Reading a minibinder interface on a UspA domain-containing protein

The starting design is a helical minibinder of 70 residues that rests mainly its first and fourth helices against a largely helical patch of its target, a UspA domain-containing protein from Betaproteobacteria. Nothing here has been assayed: the structures and all effects on binding are a model's predictions.

Target sequence: MRKILIPCDGSDNALRAVRYAASLAKERSDVQLELLNVQDPLPQKVHDALSEQEIAHWQAGEADLILQPARQILDAEEVQYQVRSRVGSPANEIARHVHETQCDAIIMGTRGLGPIANLVIGSVATKVIHLVEVPVTLIK

Starting binder sequence: MKKDEKAYLKMMRAFLRGMEEENIEAIYETKKKYAIENEDVKLFFKKNPYAYKLFAAVYNKYMKKLRAAQ

Co-folded model of the target and the binder:
């Protein structure tokens, strides 16, 4: 089984990457997809105000909200996938997930929800390429 | 992503940034500008009452704590 990680922040660019991965998985029975959302850490003041259970529920809800369009794409294509979430710096957590779960490849957008500039490759994608040794497919 | 969902996420980012920076005015503005005045955020909270409950709990506790320290 080839495990392919798809980082998704809900941007149109990330959703195009999800569509590409879906088409690949429909043609290959040896592909396992994982959607990953990385959220910024909550301030300590939120941890002071809420229980860990409340924080986990809140972060899970935010991740579900962000990933819902990606899930709709994959469900409509009837492909199998798993959903994961992490908290931290996006590029670092993507790289950690790849190493910890032994992902074979990454399919991701070139840009996320950052400023719309004429950048070909965004900062998260640039950092991921430097942090991992698996193939990375960038979708424009 | 739906319009109300985008508005909610934008509000939450502003709220959390205000907390990180200890900017009382910015925190107060997030409640006023988004939770009270923004129709898309109000729609989101109507559809997601648990999200509102958590936002209100954090807002009220943080503002009470900050005023007690100031």
């Amino acid at each position: 089984m080839r495990k392919i990680l798809i980082p998704c922040d809900g941007s149109d660019n990330a959703l195009r990457a999800v569509r590409y991965a879906a088409s690949l998985a429909k043609e290959r029975s040896d592909v396992q997809l994982e959607l990953l959302n990385v959220q910024d850490p909550l301030p300590q003041k939120v941890h002071d105000a809420l229980s860990e259970q409340e924080i986990a529920h809140w972060q899970a809800g935010e991740a579900d909200l962000i990933l819902q369009p990606a899930r709709q794409i994959l469900d409509a294509e009837e492909v199998q996938y798993q959903v994961r979430s992490r908290v931290g710096s996006p590029a670092n957590e993507i790289a950690r997930h790849v190493h910890e779960t032994q992902c074979d490849a990454i399919i991701m957008g070139t840009r996320g929800l950052g400023p719309i500039a004429n950048l070909v490759i965004g900062s998260v994608a640039t950092k991921v390429i430097h942090l991992v040794e698996v193939p990375v497919t960038l979708i424009k | 992503m739906k319009k109300d969902e985008k508005a909610y996420l934008k509000m939450m980012r502003a709220f959390l940034r205000g907390m990180e920076e200890e900017n009382i005015e910015a925190i107060y503005e997030t409640k006023k500008k988004y939770a009270i005045e923004n129709e898309d955020v109000k729609l989101f909270f109507k559809k997601n009452p648990y999200a509102y409950k958590l936002f209100a709990a954090v807002y009220n506790k943080y503002m009470k704590k900050l005023r007690a320290a100031q």

Along the binder's first helix, Tyr8 and Leu9 lie against the target's Leu65, Met12 against Trp58, and Leu16 against Leu42 and Pro43. The binder's Met19 and Glu22 meet the target's Lys45, while the fourth helix covers the target from Lys45 to Trp58. Each variant makes one edit to the best design so far, called the reference, and is compared with it.

We begin with serine in place of Leu54, a residue of the binder's fourth helix that touches the target's Leu50, Glu54 and Trp58. Upon this edit, the complex is predicted to form less readily, and the starting design remains the reference. The model cannot place the variant reliably. Serine is probably too small and polar to cover the surface that leucine buries.

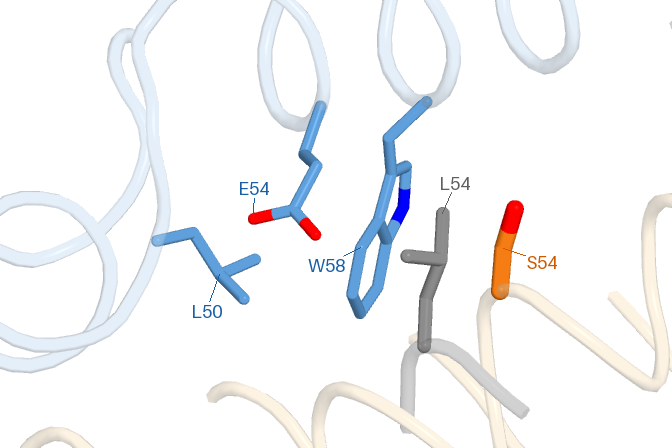
Serine (orange) in place of the binder's Leu54 (gray), with the target's Leu50, Glu54 and Trp58 in blue. In every panel, a dashed line is a polar contact in that particular model; the discussion ignores those that don't recur across predictions.

Next comes leucine in place of Met19, which lies in the first helix against the target's Lys45 and Val46. The edit is expected to improve binding greatly, and this variant becomes the reference. Leu19 touches only Lys45, and a salt bridge from the binder's Lys65 to the target's Asp48 disappears, so the contacts do not explain the gain. Leucine has fewer rotatable bonds than methionine and may cost less to hold in position.

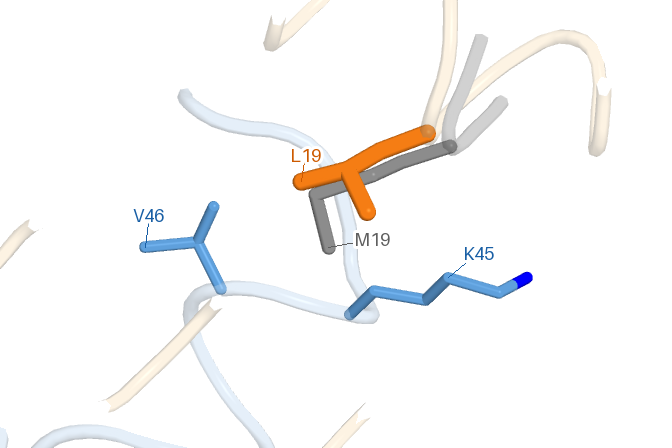
Leucine in place of Met19, beside the target's Lys45 and Val46.

Consider phenylalanine in place of Tyr8, which in the reference leans on the target's Leu65. With phenylalanine installed, the design is predicted to be a far inferior binder, and tyrosine stays. Phe8 still meets Leu65, leaving the missing hydroxyl as the suspect. Tyr8 hydrogen-bonds to the target's Trp58 and Glu62 in the starting design, but those bonds are not seen in the current reference, so this explanation is tentative.

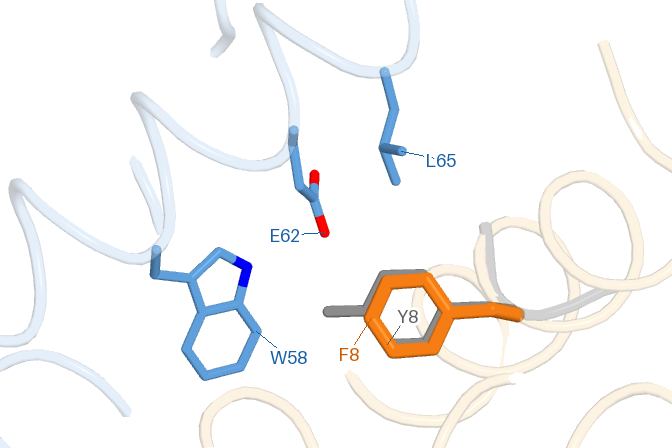
Phenylalanine in place of Tyr8, with the target's Trp58, Glu62 and Leu65.

In the third helix, a variant puts tyrosine in place of Phe44, another neighbor of the target's Leu65. Upon this edit, the modelled complex forms about as readily, and the reference is unchanged. Tyr44 only grazes Leu65, which suggests that a close fit here matters little.

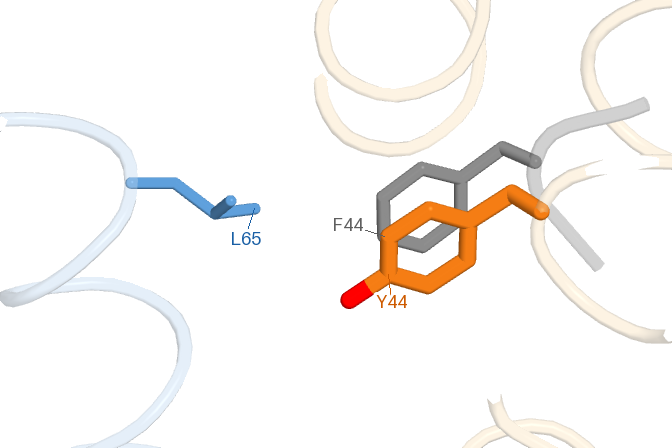
Tyrosine in place of Phe44, near the target's Leu65.

Now take histidine in place of Leu54, over the target's Leu50, Glu54 and Trp58. This edit is expected to weaken binding and is set aside. His54 keeps those neighbors and also reaches the target's His57. Touching more residues need not mean fitting better: a flat, polar ring probably suits this largely nonpolar surface less well than leucine does.

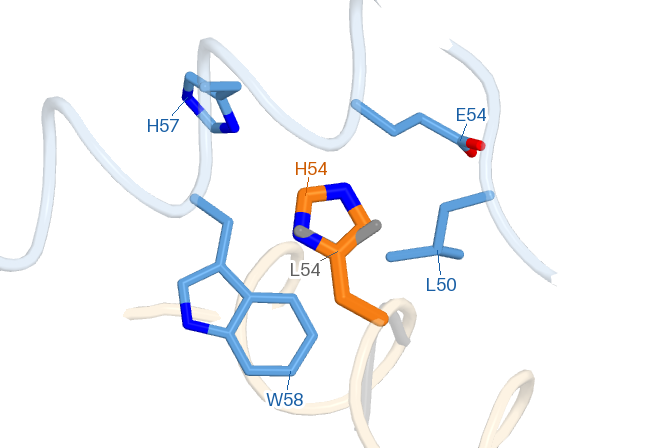
Histidine in place of Leu54, among the target's Leu50, Glu54, His57 and Trp58.

Next door is tyrosine in place of Lys53, a binder residue with no lasting contact to the target. With tyrosine installed, the design is predicted to be a superior binder, and it becomes the reference. Tyr53 hydrogen-bonds to the target's Glu54, and the binder's Leu16 gains a contact with the target's Trp58. The rigid ring may present its hydroxyl to the glutamate more steadily than a flexible lysine presents its charge.

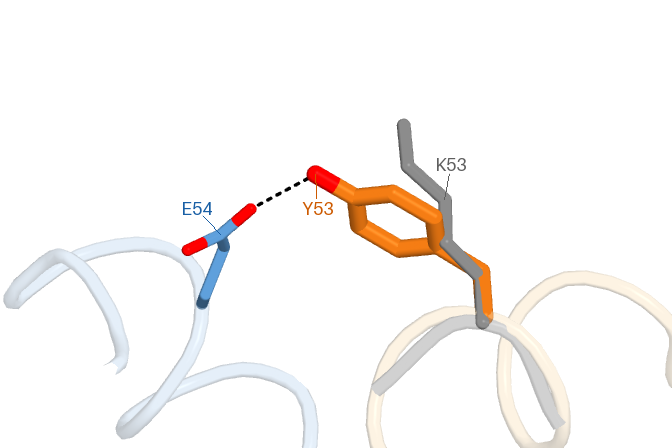
Tyrosine in place of Lys53, with the target's Glu54.

Farther along the fourth helix, we have alanine in place of Val58, which nestles among the target's Val46, Ala49 and Leu50. Upon this edit, the complex is computed to form far less readily, so valine stays. No dependable arrangement of the two chains emerges. Removing valine's branches likely leaves a gap in a small hydrophobic cluster.

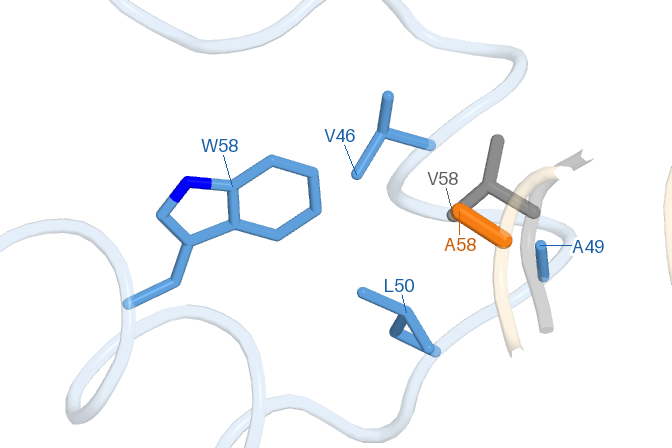
Alanine in place of Val58, with the target's Val46, Ala49, Leu50 and Trp58.

Back in the first helix, consider threonine in place of Leu16, now touching the target's Pro43 and Trp58. The edit is expected to improve binding and is carried into the reference. Thr16 touches the same residues, so the contacts alone give no reason. A smaller side chain may simply let the helix settle more comfortably.

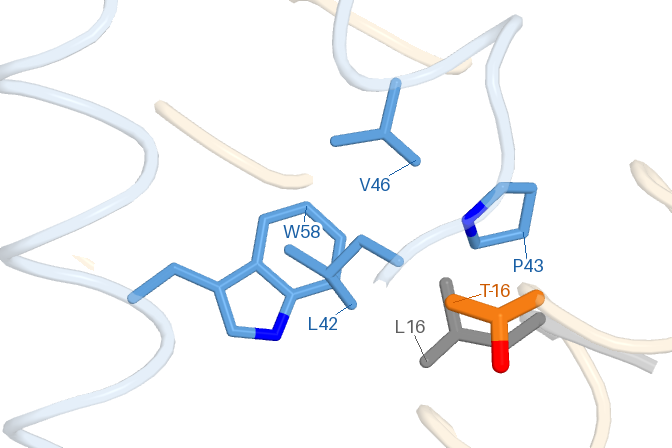
Threonine in place of Leu16, with the target's Leu42, Pro43, Val46 and Trp58.

Another variant has valine in place of Leu9, which rests on the target's Glu62 and Leu65. With valine installed, the design is predicted to be a much poorer binder, and leucine is retained. Val9 hardly reaches either residue, and the binder's Met1 loses contact with the target's Ile66. The position seems to need leucine's length, and valine is also generally less at home in a helix.

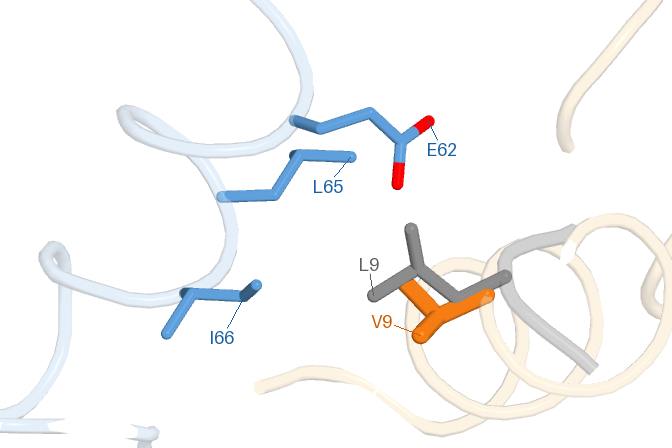
Valine in place of Leu9, with the target's Glu62, Leu65 and Ile66.

We turn to lysine in place of Ala57, a fourth-helix residue that just brushes the target's Leu50. Upon this edit, the complex is predicted to form about as readily, and the reference keeps alanine. Lys57 lies along Leu50 and makes a salt bridge to the target's Glu54. Such a surface ion pair may only repay the cost of shedding water and restraining a long side chain.

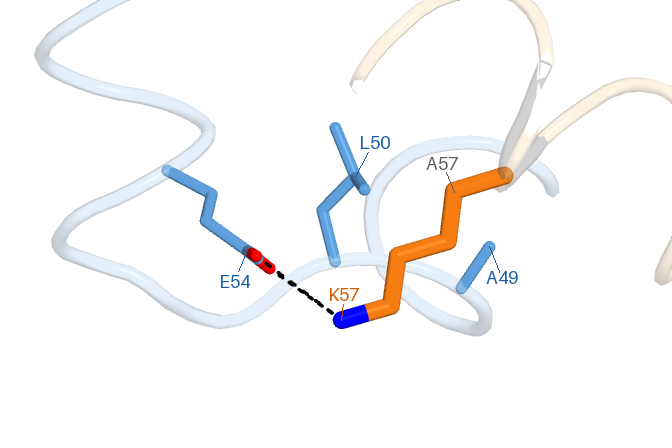
Lysine in place of Ala57, with the target's Ala49, Leu50 and Glu54.

Now comes isoleucine in place of Tyr8, against the target's Leu65. This edit is expected to weaken binding sharply and is not kept. Ile8 makes only glancing contact with Leu65, while the binder's Met1 and Thr16 lose the target's Ile66 and Trp58, respectively. Together with the phenylalanine variant, this suggests that hydrophobicity is not enough, and that tyrosine's reach and polar tip both matter.

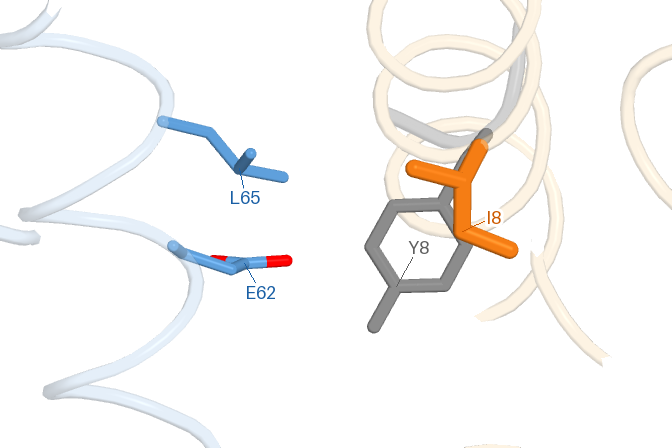
Isoleucine in place of Tyr8, with the target's Glu62 and Leu65.

Take aspartate in place of Leu19, which lies against the target's Lys45. With aspartate installed, the design is computed to be a far inferior binder, so leucine stays. The variant has no trustworthy placement on the target. Opposite charges might seem a natural match, but much of a lysine side chain is hydrocarbon, and that may be the part this position faces.

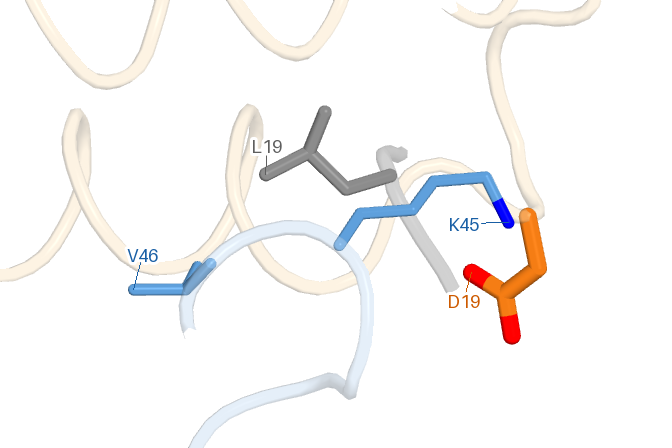
Aspartate in place of Leu19, laid onto the reference's pose, with the target's Lys45 and Val46.

At the same site beside the target's Lys45, we have tyrosine in place of Leu19. Upon this edit, the complex is predicted to form far less readily, and the reference stands. The binding geometry is again uncertain. The ring is probably too bulky, and the series so far points to a compact aliphatic side chain here.

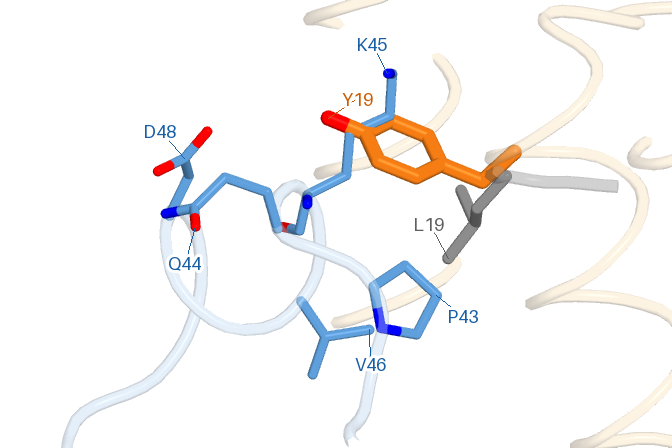
Tyrosine in place of Leu19, laid onto the reference's pose, with the target's Pro43, Gln44, Lys45, Val46 and Asp48.

In the loop after the first helix, a variant puts glutamine in place of Glu22, which lies along the target's Lys45 and forms a salt bridge with it. The edit is expected to weaken binding greatly and is dropped. The model settles on no clear complex. Because glutamine keeps roughly the shape of glutamate, the lost charge is the likely cause.

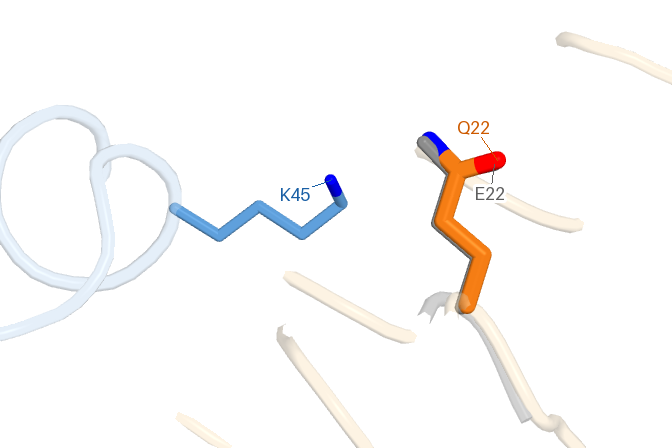
Glutamine in place of Glu22, laid onto the reference's pose, with the target's Lys45.

Tyrosine in place of Phe44, at the target's Leu65, now appears in a binder carrying Tyr53 and Thr16. With it installed, the design is predicted to be a roughly equivalent binder, and phenylalanine remains. This time Tyr44 keeps full contact with Leu65. In both backgrounds the hydroxyl seems to bring neither benefit nor cost.

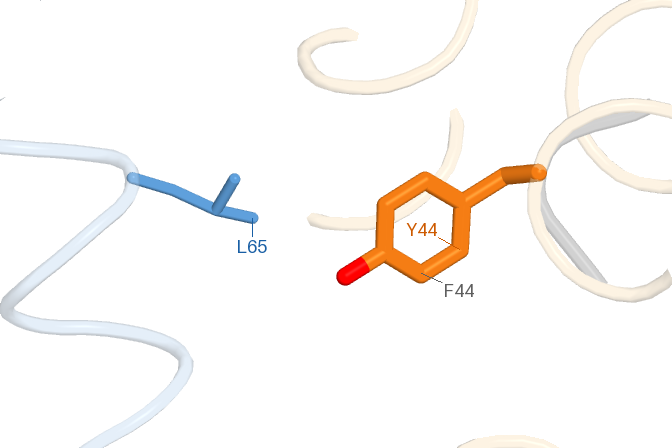
Tyrosine in place of Phe44, shown with the target's Leu65.

Consider lysine in place of Leu54, which still covers the target's Leu50, Glu54 and Trp58. Upon this edit, the modelled complex forms far less readily, and leucine is kept. No reliable pose is available to inspect. Burying a charge beside Leu50 and Trp58 plausibly costs more than any attraction to Glu54 returns.

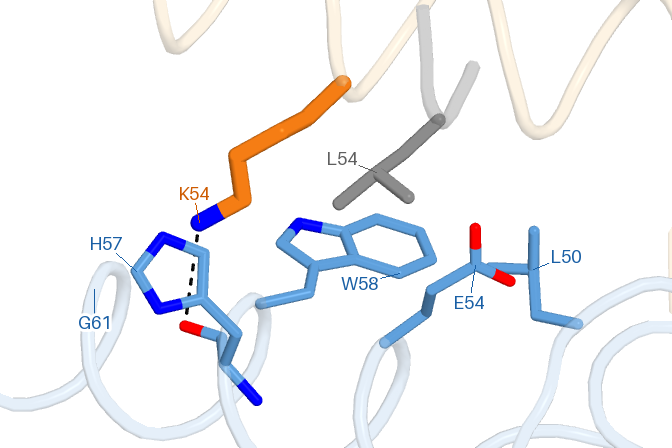
Lysine in place of Leu54, with the target's Leu50, Glu54, His57, Trp58 and Gly61.

Facing the same target residues is glutamine in place of Leu54. This edit is expected to weaken binding severely, leaving the reference as it is. Gln54 hydrogen-bonds to the backbone of the target's Glu54 and still touches Trp58, but gives up Leu50. As with serine, histidine and lysine, a polar group appears to be a poor trade for nonpolar packing.

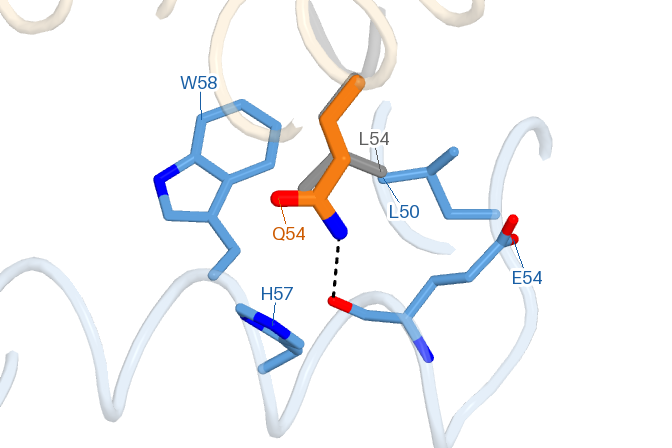
Glutamine in place of Leu54, with the target's Leu50, Glu54, His57 and Trp58.

In the first helix, take tryptophan in place of Phe15, which touches the target's Trp58. With tryptophan installed, the design is predicted to be a far inferior binder, and phenylalanine stays. The model cannot dock this variant with confidence. The larger ring system may have no room between the binder and Trp58.

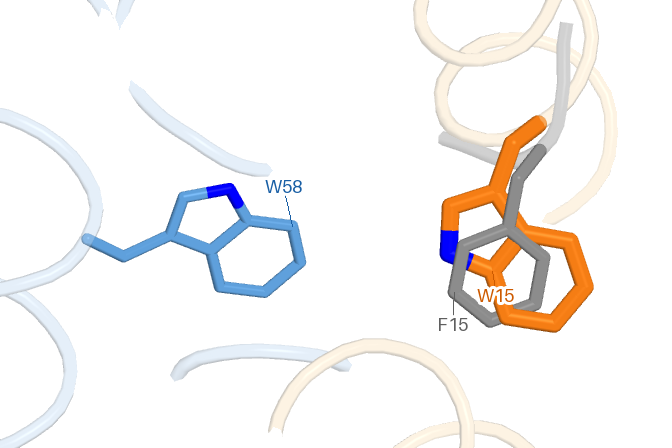
Tryptophan in place of Phe15, beside the target's Trp58.

The best design of the series carries leucine in place of Met19, tyrosine in place of Lys53 and threonine in place of Leu16. It is predicted to bind far better than the starting design, and the model is confident of its interface.

Final binder sequence: MKKDEKAYLKMMRAFTRGLEEENIEAIYETKKKYAIENEDVKLFFKKNPYAYYLFAAVYNKYMKKLRAAQ

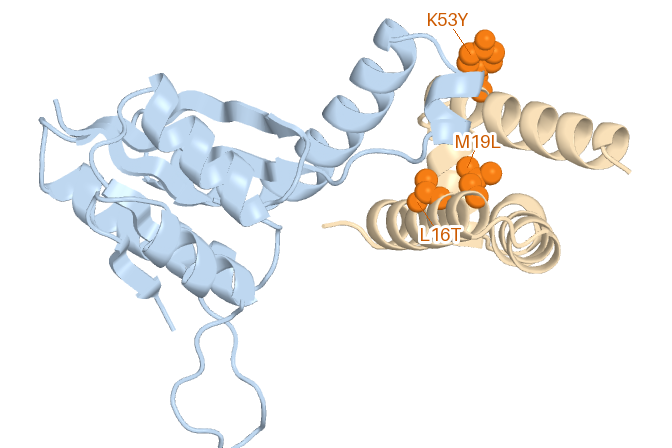
The whole final complex, with the target in pale blue, the binder in pale orange and the edited side chains Thr16, Leu19 and Tyr53 as orange spheres.

For this target, the predictions favor closely sized nonpolar side chains at the heart of the interface. The binder's Leu54 and Val58 cover the target's Val46, Ala49, Leu50 and Trp58, and its Phe15 also meets Trp58. At the target's Leu65, they favor Tyr8 with its hydroxyl and the full length of Leu9, while binder position 44 accepts phenylalanine or tyrosine. The target's Lys45 is best served by a compact leucine at position 19 together with a negative charge at 22. The smaller threonine is preferred to leucine at 16, and a hydrogen-bonding tyrosine at 53 suits the target's Glu54.

The predictions argue against polar or charged residues at binder position 54, shorter side chains at 9 and 58, larger rings at 15 and 19, aspartate at 19, and removing the hydroxyl at 8 or the charge at 22. They also counsel against adding polar contacts for their own sake, since a new salt bridge from position 57 brings no clear predicted gain and a new hydrogen bond from position 54 does not make up for losing leucine.